Designing an antibody against a Colwelliaceae DUF3802 protein

The antibody in this tutorial covers a mostly helical patch of a DUF3802 domain-containing protein from Colwelliaceae. Methionines and alanines make much of this surface nonpolar, with serines, a glutamate and a lysine alongside. All structures here are computed, and every effect on binding comes from a calculated assessment of the interface rather than an experiment.

The target sequence is: MKSLLKSIQYDMLDFIEGEDEGDADYTSEDVKLCITSLLEFMSSMASEAQTLESSKEHVKTVVLSLNSLNHQCGDCLIETDQREDICEFIKKVMSAANVVFSGDITEEWREW

The starting antibody Fv is: VH: QVQLVQSGAEVKKPGASVKVSCKAFGYTSGIPAVHWVRQAPGQGLEWVGWIIPVFDITNYAQKFQGRVTMTRDTSISTAYMELSRLRSDDTAVYYCARLHSPSQFSWIWGQGTMVTVSS VL: DIQMTQSPSSVSASVGDRVTIACRASESISNKLNWYQQRPGKAPQLLIYAASNLQSGVPSRFSGSGSGTDFTLTINSLQPEDFATYYCQQSSTLQLTFGGGTKLEIK

Predicted starting complex, target first:
């Protein structure tokens, strides 16, 4: 989990560092907001036992938050690699909470 | 039947560190966060931080950043809070707590650990 | 950080009275507000979660209401065991914060 969060964070930060001067569509503060949103999701899932229904509400909350953040970043904050890592993060938290589901639980709300 | 048992009272000098343990008994499944909350004598409650032991992920109150470290040993169902560079205003009872579950709606607290910082 | 302001800081009341305790958040916390009871020398105990939901085993004379920034805890027909200190606590952000407490004393 720590390594997955760091991978998401470092990949986004590396993209900013590699851009031409003034071309980045997002900042290190936008990356921090993304990581904070994932930690808030984890905290919510860890604060009580979950049903599939209650877990879906937590997933909806974080996915909608990331939709909004990514849109503010010109849809450039979350690329394919980050999307895969974020979805894996959500899946691992769901599995650790013993919530059984099939398919991509984020697909219903995810715009990235 | 679920219970949190904390280590005993500590007396420390300013500048020292203290490490408080919190052992869970009668554990239920899930990914429970373990919170640390302190209460100075005659004062209100103050949140110190939480750890999610299964993930080893921590979140600290800004006031304690750089002085607090939360760890765990999952093999013995124990969480730890270490506070360094102690000051007299760190004198408090330190509680560990596991936030409630929807199925039981229990907020389970340890008995508290008195930490006294005096010269 | 979200500041939580409780009022009053103390209240004196008699068995059978109705008491109302207020909690105000410095910004909207939706319904992410818990209430705790702490008896002298004991760890706190959860009374109400998500602003209005009674914790299992809590008597129905306790109720919570509010959303956004303004919340209340109401105790109908006070009993001797209700004389304690009450805390609100927000969990809307990663920086959890408690109110300053309200001490409920017997008159």
């Amino acid at each position: 989990m720590k390594s997955l969060l760091k991978s998401i964070q470092y990949d986004m930060l590396d993209f900013i560092e590699g851009e031409d001067e003034g071309d980045a569509d997002y900042t290190s503060e936008d990356v921090k907001l993304c990581i904070t949103s994932l930690l808030e999701f984890m905290s919510s899932m860890a604060s009580e036992a979950q049903t599939l229904e209650s877990s879906k509400e937590h997933v909806k909350t974080v996915v909608l938050s990331l939709n909004s953040l990514n849109h503010q970043c010109g849809d450039c904050l979350i690329e394919t690699d980050q999307r895969e890592d974020i979805c894996e993060f959500i899946k691992k938290v769901m599995s650790a909470a013993n919530v059984v589901f099939s398919g991509d639980i984020t697909e219903e709300w995810r715009e990235w | 039947q679920v219970q949190l048992v904390q280590s005993g009272a500590e007396v420390k000098k300013p500048g020292a560190s203290v490490k408080v343990s919190c052992k869970a008994f009668g554990y239920t499944s899930g990914i429970p966060a373990v919170h640390w909350v302190r209460q100075a004598p005659g004062q209100g409650l103050e949140w110190v931080g939480w750890i999610i032991p299964v993930f080893d992920i921590t979140n600290y109150a800004q006031k304690f950043q750089g002085r607090v470290t939360m760890t765990r040993d999952t093999s013995i169902s124990t969480a730890y809070m270490e506070l360094s560079r102690l000051r007299s205003d760190d004198t408090a009872v330190y509680y560990c707590a596991r936030l409630h579950s929807p199925s039981q709606f229990s907020w389970i607290w340890g008995q508290g650990t008195m930490v006294t910082v005096s010269s | 950080d979200i500041q939580m302001t409780q009022s009053p800081s103390s209240v004196s009341a008699s068995v059978g009275d109705r008491v109302t305790i207020a909690c105000r958040a410095s910004e909207s916390i939706s319904n992410k507000l818990n209430w705790y009871q702490q008896r002298p020398g004991k760890a706190p105990q959860l009374l109400i979660y998500a602003a209005s939901n009674l914790q299992s085993g809590v008597p129905s004379r306790f109720s919570g209401s509010g959303s956004g920034t303004d919340f209340t805890l109401t105790i109908n027909s006070l009993q001797p065991e209700d004389f304690a200190t009450y805390y609100c606590q927000q969990s809307s952000t990663l920086q959890l914060t408690f109110g300053g407490g309200t001490k409920l004393e017997i008159k």

Numbering is sequential along each chain. Antibody residues are marked heavy or light, and each trial mutates the parent sequence, the best design up to that point.

Heavy Ile31, in CDR-H1, rests against target Met45, Ala46, Ala96 and Ala97. What does Ile31Met do? Predicted binding is stronger, and the mutation enters the parent sequence. Methionine touches the same residues, so its flexible, unbranched side chain may simply fit among them better.

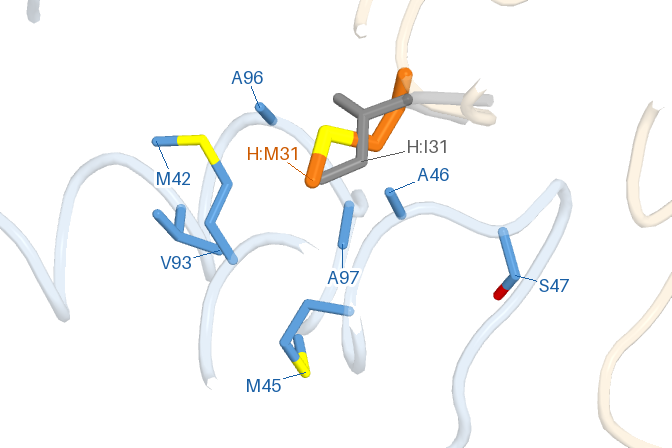
Heavy Ile31Met near target Met45, Ala46, Ala96 and Ala97, with the old side chain gray, the new one orange and target residues blue. Dashes in these pictures mark polar contacts in a single prediction; the text goes by what most predictions agree on, which may be fewer bonds.

In CDR-H2, heavy Ile57 lies against target Met1, Lys2 and Met42. How does Ile57Pro fare? Predicted binding is far weaker, and isoleucine stays. The variant cannot be placed reliably on the target, perhaps because proline restricts the backbone and distorts this contact loop.

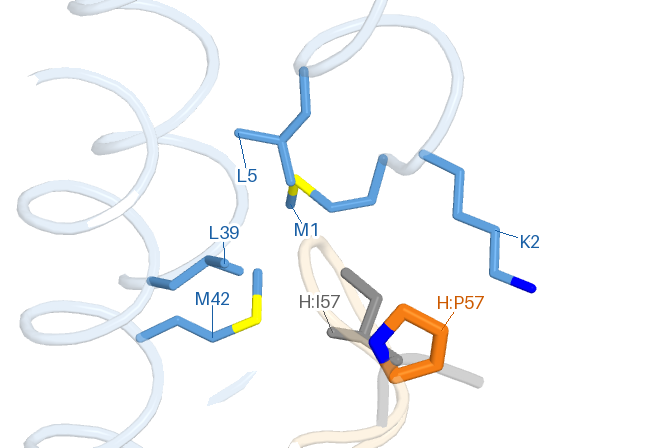
Heavy Ile57Pro beside target Met1, Lys2 and Met42.

What about heavy Tyr27His/His100Asn/Pro102Trp with light Leu94Arg? Heavy Tyr27 and His100 make no lasting contact, heavy Pro102 grazes target Glu48, Ala49 and Gln50, and light Leu94, in CDR-L3, leans on target Leu39 and Glu40. The set is dropped, with much weaker predicted binding and no dependable pose. A charge beside target Leu39 or extra bulk in CDR-H3 could be responsible.

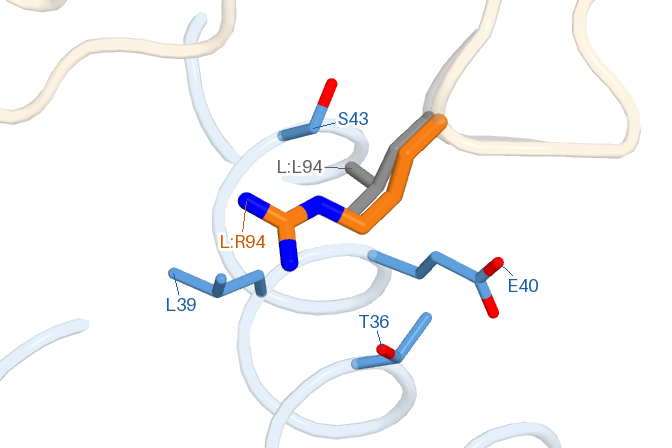
Light Leu94Arg near target Leu39 and Glu40.

Heavy Phe55 covers target Met1, Met42, Val93 and Ala96, and heavy Leu99 meets target Ser47, while heavy Tyr27 and light Ser92 lack a consistent partner. What follows from heavy Tyr27Phe/Phe55Gly/Leu99Ile with light Ser92Arg? Predicted binding weakens sharply, leaving the parent sequence unchanged. No clear complex emerges. Removing an aromatic ring from the nonpolar patch is a plausible cause, though this trial does not isolate it.

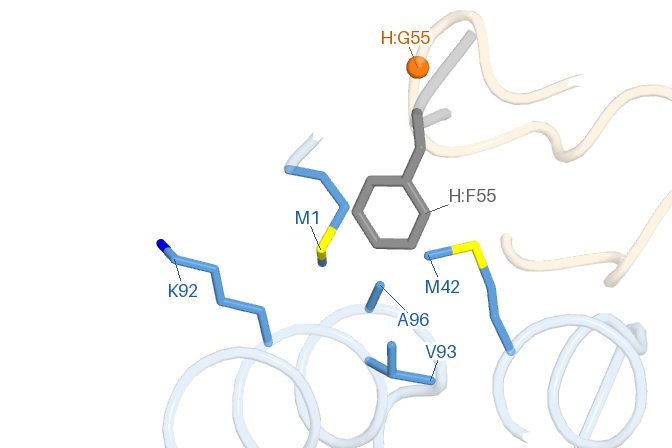
Heavy Phe55Gly with target Met1, Met42, Val93 and Ala96.

How does heavy Pro32Leu/Trp50Tyr behave, given that the proline brushes target Ala46 and the tryptophan lies on target Ser43? Binding is predicted to be far weaker, and neither mutation is kept. The pose is uncertain. The proline may shape CDR-H1, or the larger ring may fill space that tyrosine cannot.

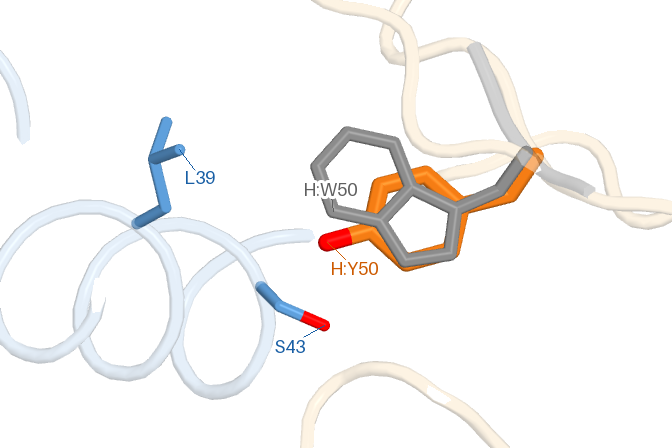
Heavy Trp50Tyr near target Leu39 and Ser43.

Heavy Asp56 sits against target Lys2, forming a salt bridge and a backbone hydrogen bond. What happens with heavy Tyr27Phe/Asp56Glu/Leu99Gly and light Leu94Ile, which also replace the leucines touching target Ser47, Leu39 and Glu40? Predicted binding is weaker, so the parent sequence stands. Heavy Glu56 keeps only the hydrogen bond, and heavy Gly99 just skims target Ser47 and Glu48. These losses probably matter most, since light Ile94 retains leucine's partners and heavy Phe27 still has none.

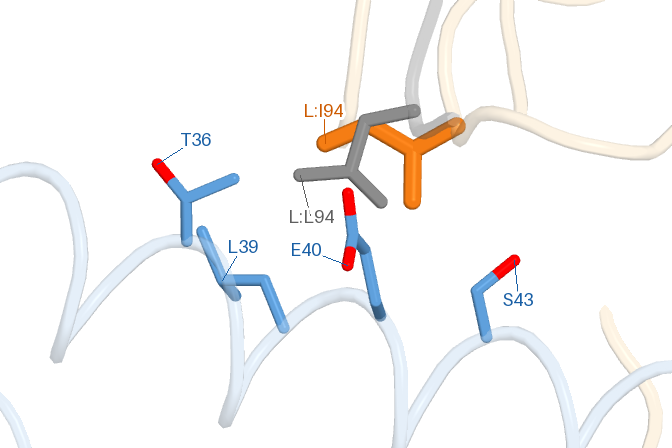
Light Leu94Ile beside target Leu39 and Glu40.

Heavy Met31 sits among target Met45, Ala46, Ala96 and Ala97, and heavy Ile57 spans target Met1, Lys2 and Met42. What does Met31Trp/Ile57Val bring? It brings stronger predicted binding, and both mutations are carried forward. The tryptophan also reaches target Val93, which heavy Phe55 releases, while the valine keeps only target Met42. Heavy Ala33 settles against target Ala46, and heavy His35 and Trp50 gain hydrogen bonds to target Ser47 and Ser43, respectively. A closer overall fit may explain the gain, which cannot be assigned to either mutation alone.

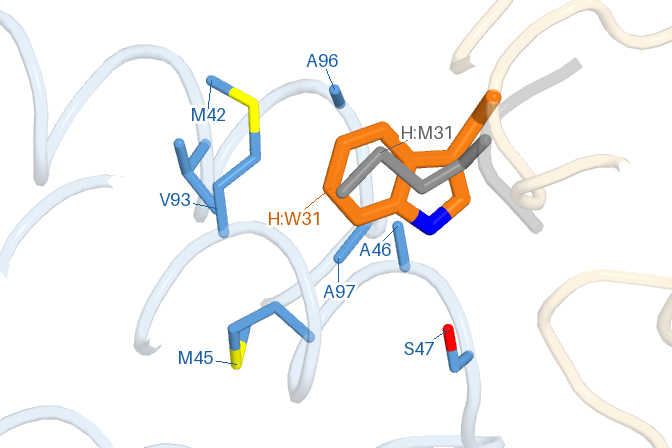
Heavy Met31Trp with target Met45, Ala46, Val93, Ala96 and Ala97.

Heavy Gln104, in CDR-H3, makes glancing contact with target Ala49. What is the effect of Gln104Pro? Predicted binding becomes much weaker, and glutamine remains. No reliable pose is found. So small a contact hardly explains the loss, which suggests that proline disturbs the loop's shape.

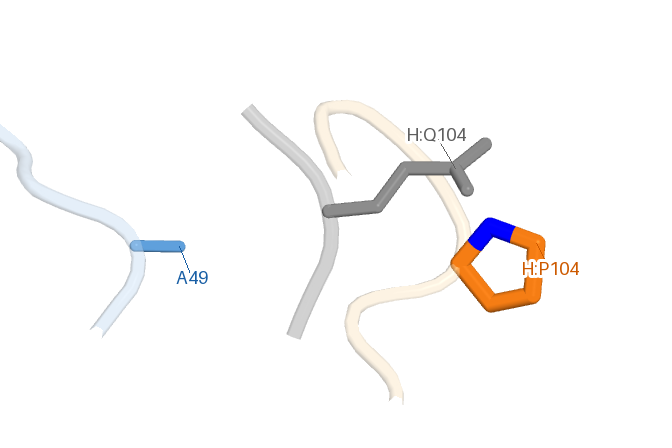
Heavy Gln104Pro near target Ala49.

What comes of heavy Trp50Phe/Phe105Leu, where the tryptophan hydrogen-bonds to target Ser43 and the original phenylalanine rests on target Ala49? The pair is set aside for weaker predicted binding. Heavy Leu105 still meets target Ala49, and heavy Phe50 touches target Ser43 and Ser47 but has no ring NH to donate a hydrogen bond. The pose shifts, and heavy Ile52 loses target Met42. The missing bond and the shift may both contribute.

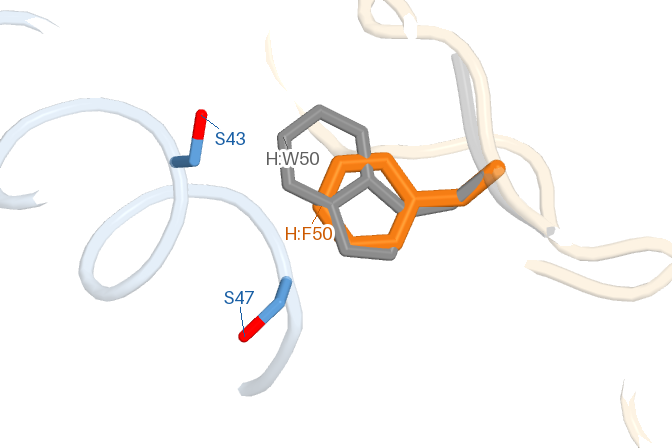
Heavy Trp50Phe with target Ser43 and Ser47.

Light Ile29, in CDR-L1, has no regular contact with the target. What does Ile29Val do? Predicted binding is about the same, and the mutation is not adopted. Valine also stays clear of the target, which may be why little changes, although heavy Asp56 loses its backbone hydrogen bond to target Lys2.

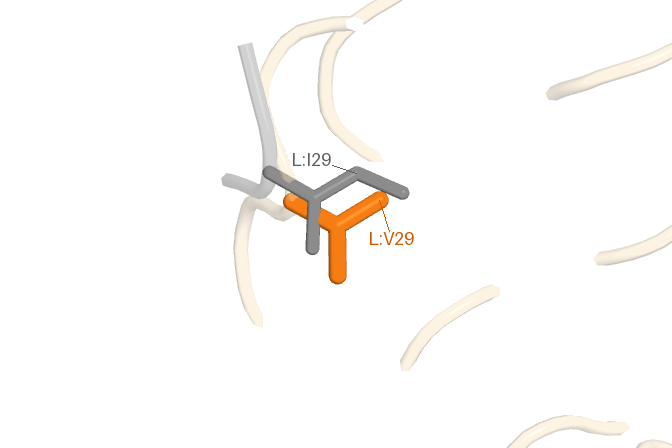
A close view of light Ile29Val.

And light Ser92Gly, in CDR-L3, where serine only brushes target Glu40? Predicted binding is essentially unchanged, and the parent sequence keeps serine. Glycine makes the same faint contact, suggesting that the hydroxyl adds little.

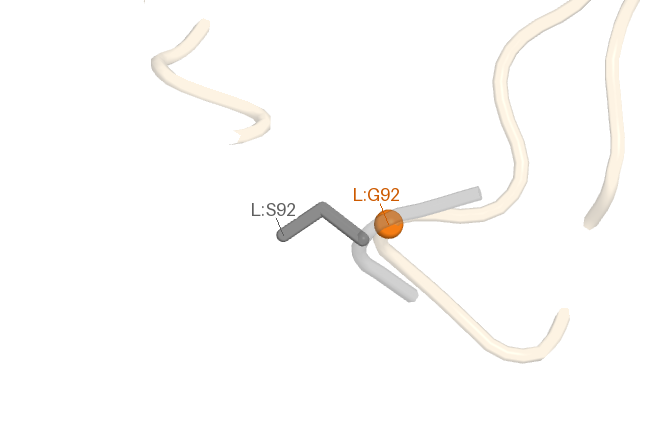
A close view of light Ser92Gly.

Heavy Ala33 shares a backbone hydrogen bond with target Ala46, heavy Phe55 covers target Met1, Met42 and Ala96, heavy Asp56 pairs with target Lys2, and heavy Pro102 grazes target Ala49 and Gln50. How does Ala33Met/Phe55Trp/Asp56Ser/Pro102Gly turn out? Far weaker predicted binding rules it out. Without a trustworthy pose, crowding by the larger side chains and removal of the salt bridge are only possible explanations.

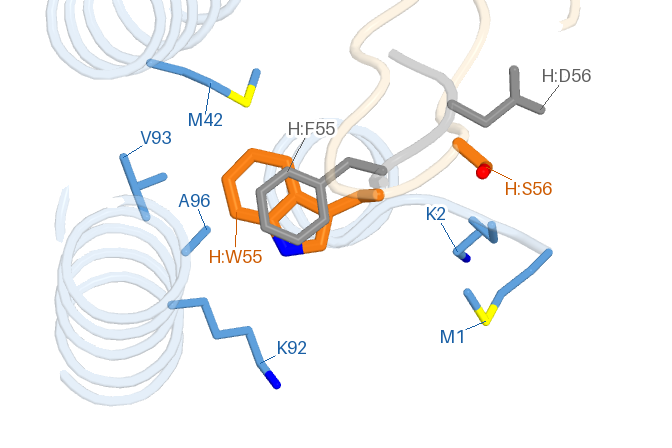
Heavy Phe55Trp/Asp56Ser near target Met1, Lys2, Met42 and Ala96.

Heavy Trp31 occupies the nonpolar patch around target Met45 and Val93. In CDR-H3, heavy Leu99 meets target Ser47 and Glu48, while heavy Phe105 and, faintly, Pro102 touch target Ala49. What does heavy Trp31Met/Leu99Pro/Pro102Asp/Phe105Gly do? Binding is predicted to be stronger, and this becomes the parent sequence. Heavy Met31 resumes its earlier contacts, returning target Val93 to heavy Phe55. Heavy Pro99 rests on target Ser47, heavy Gly105 skims target Glu48, and heavy Asp102 has no stable partner. The hydrogen bonds from heavy His35 and Trp50 disappear. These contacts do not explain the gain, which might come from a more suitable CDR-H3 shape.

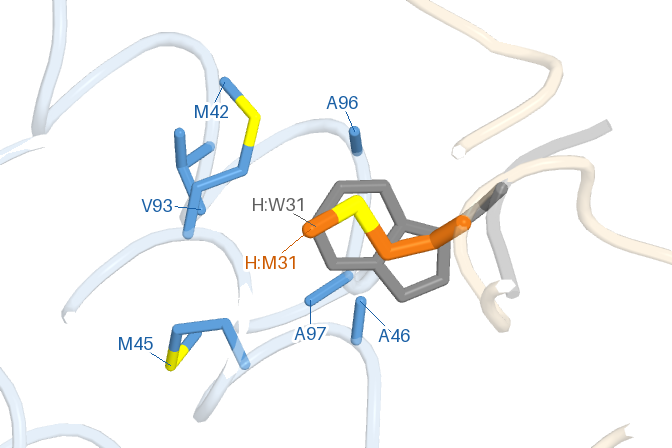
Heavy Trp31Met among target Met45, Ala46, Val93, Ala96 and Ala97.

Heavy Met31 and Phe55 now share the nonpolar patch, both touching target Ala96. What happens with Met31Glu/Phe55Trp? Predicted binding is much weaker, and the pair is discarded. The antibody finds no convincing placement. Burying a carboxylate here is probably costly, and tryptophan may also crowd the site.

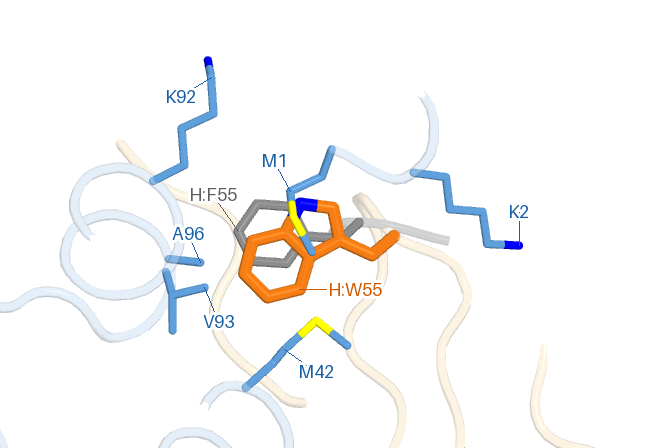
Heavy Phe55Trp with target Met1, Met42, Val93 and Ala96.

Heavy Ile52 contacts target Met42 and Ala46, and light Leu94 contacts target Leu39 and Glu40. How does heavy Ile52Met fare with light Leu94Tyr? The parent sequence is retained, as predicted binding is far weaker. Heavy Met52 keeps the same partners, while light Tyr94 leaves target Leu39 and hydrogen-bonds to target Ser44 and the backbone of Glu40. The pose shifts, however, and heavy Met31 loses target Met45, Ala46 and Ala96. That lost packing seems to outweigh the new bonds.

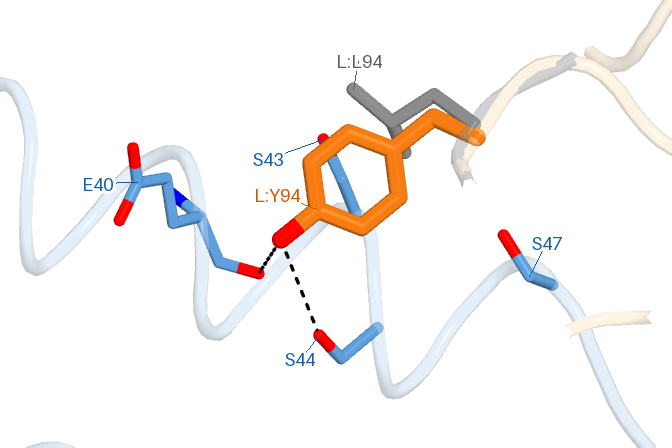
Light Leu94Tyr near target Glu40, Ser43 and Ser44.

What about heavy Trp107Thr with light Gln95Pro, where the tryptophan just reaches target Ser47 and the glutamine makes no persistent contact? Predicted binding weakens greatly, and neither is kept. No pose is well defined. Direct contacts explain little, so the mutations may disrupt how CDR-H3 and CDR-L3 are supported.

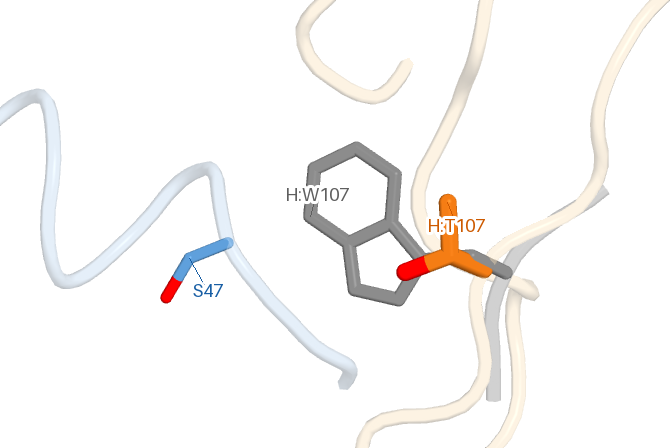
Heavy Trp107Thr beside target Ser47.

The best design overall carries heavy Ile31Met/Ile57Val/Leu99Pro/Pro102Asp/Phe105Gly and an unchanged light chain. Its interface is modelled with confidence, and its predicted binding is far stronger than the starting antibody's.

Its sequence is: VH: QVQLVQSGAEVKKPGASVKVSCKAFGYTSGMPAVHWVRQAPGQGLEWVGWIIPVFDVTNYAQKFQGRVTMTRDTSISTAYMELSRLRSDDTAVYYCARPHSDSQGSWIWGQGTMVTVSS VL: DIQMTQSPSSVSASVGDRVTIACRASESISNKLNWYQQRPGKAPQLLIYAASNLQSGVPSRFSGSGSGTDFTLTINSLQPEDFATYYCQQSSTLQLTFGGGTKLEIK

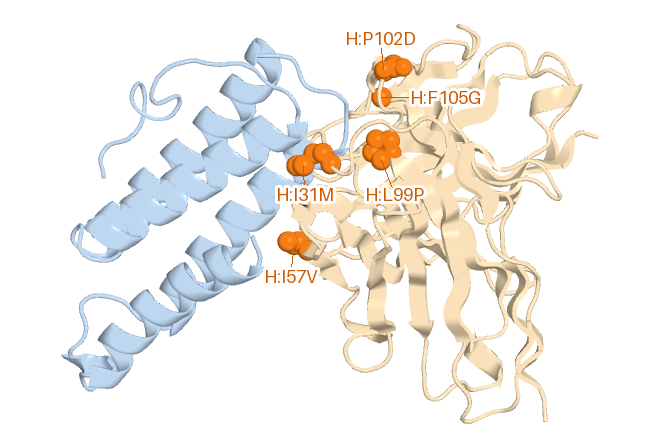
The whole final complex, with the target pale blue, the antibody pale orange and side chains that differ from the start as orange spheres.

Against this target, the predictions favor hydrophobic cover of the methionine and alanine patch: methionine or tryptophan at heavy 31, supported by heavy Ile52, Val54, Phe55 and Val57. Around that core, the favored designs keep the backbone bond from heavy Ala33 to target Ala46, the salt bridge from heavy Asp56 to target Lys2, heavy Trp50 on target Ser43, and light Leu94 on target Leu39 and Glu40. CDR-H3 may matter more for its shape than its contacts, with heavy Pro99 accommodated against target Ser47.

The predictions argue most directly against proline at heavy 57 or 104. With less certainty, because these mutations come in combinations, they also disfavor glutamate at heavy 31, glycine or tryptophan at heavy 55, smaller rings at heavy 50, replacing heavy Asp56, and arginine or tyrosine at light 94.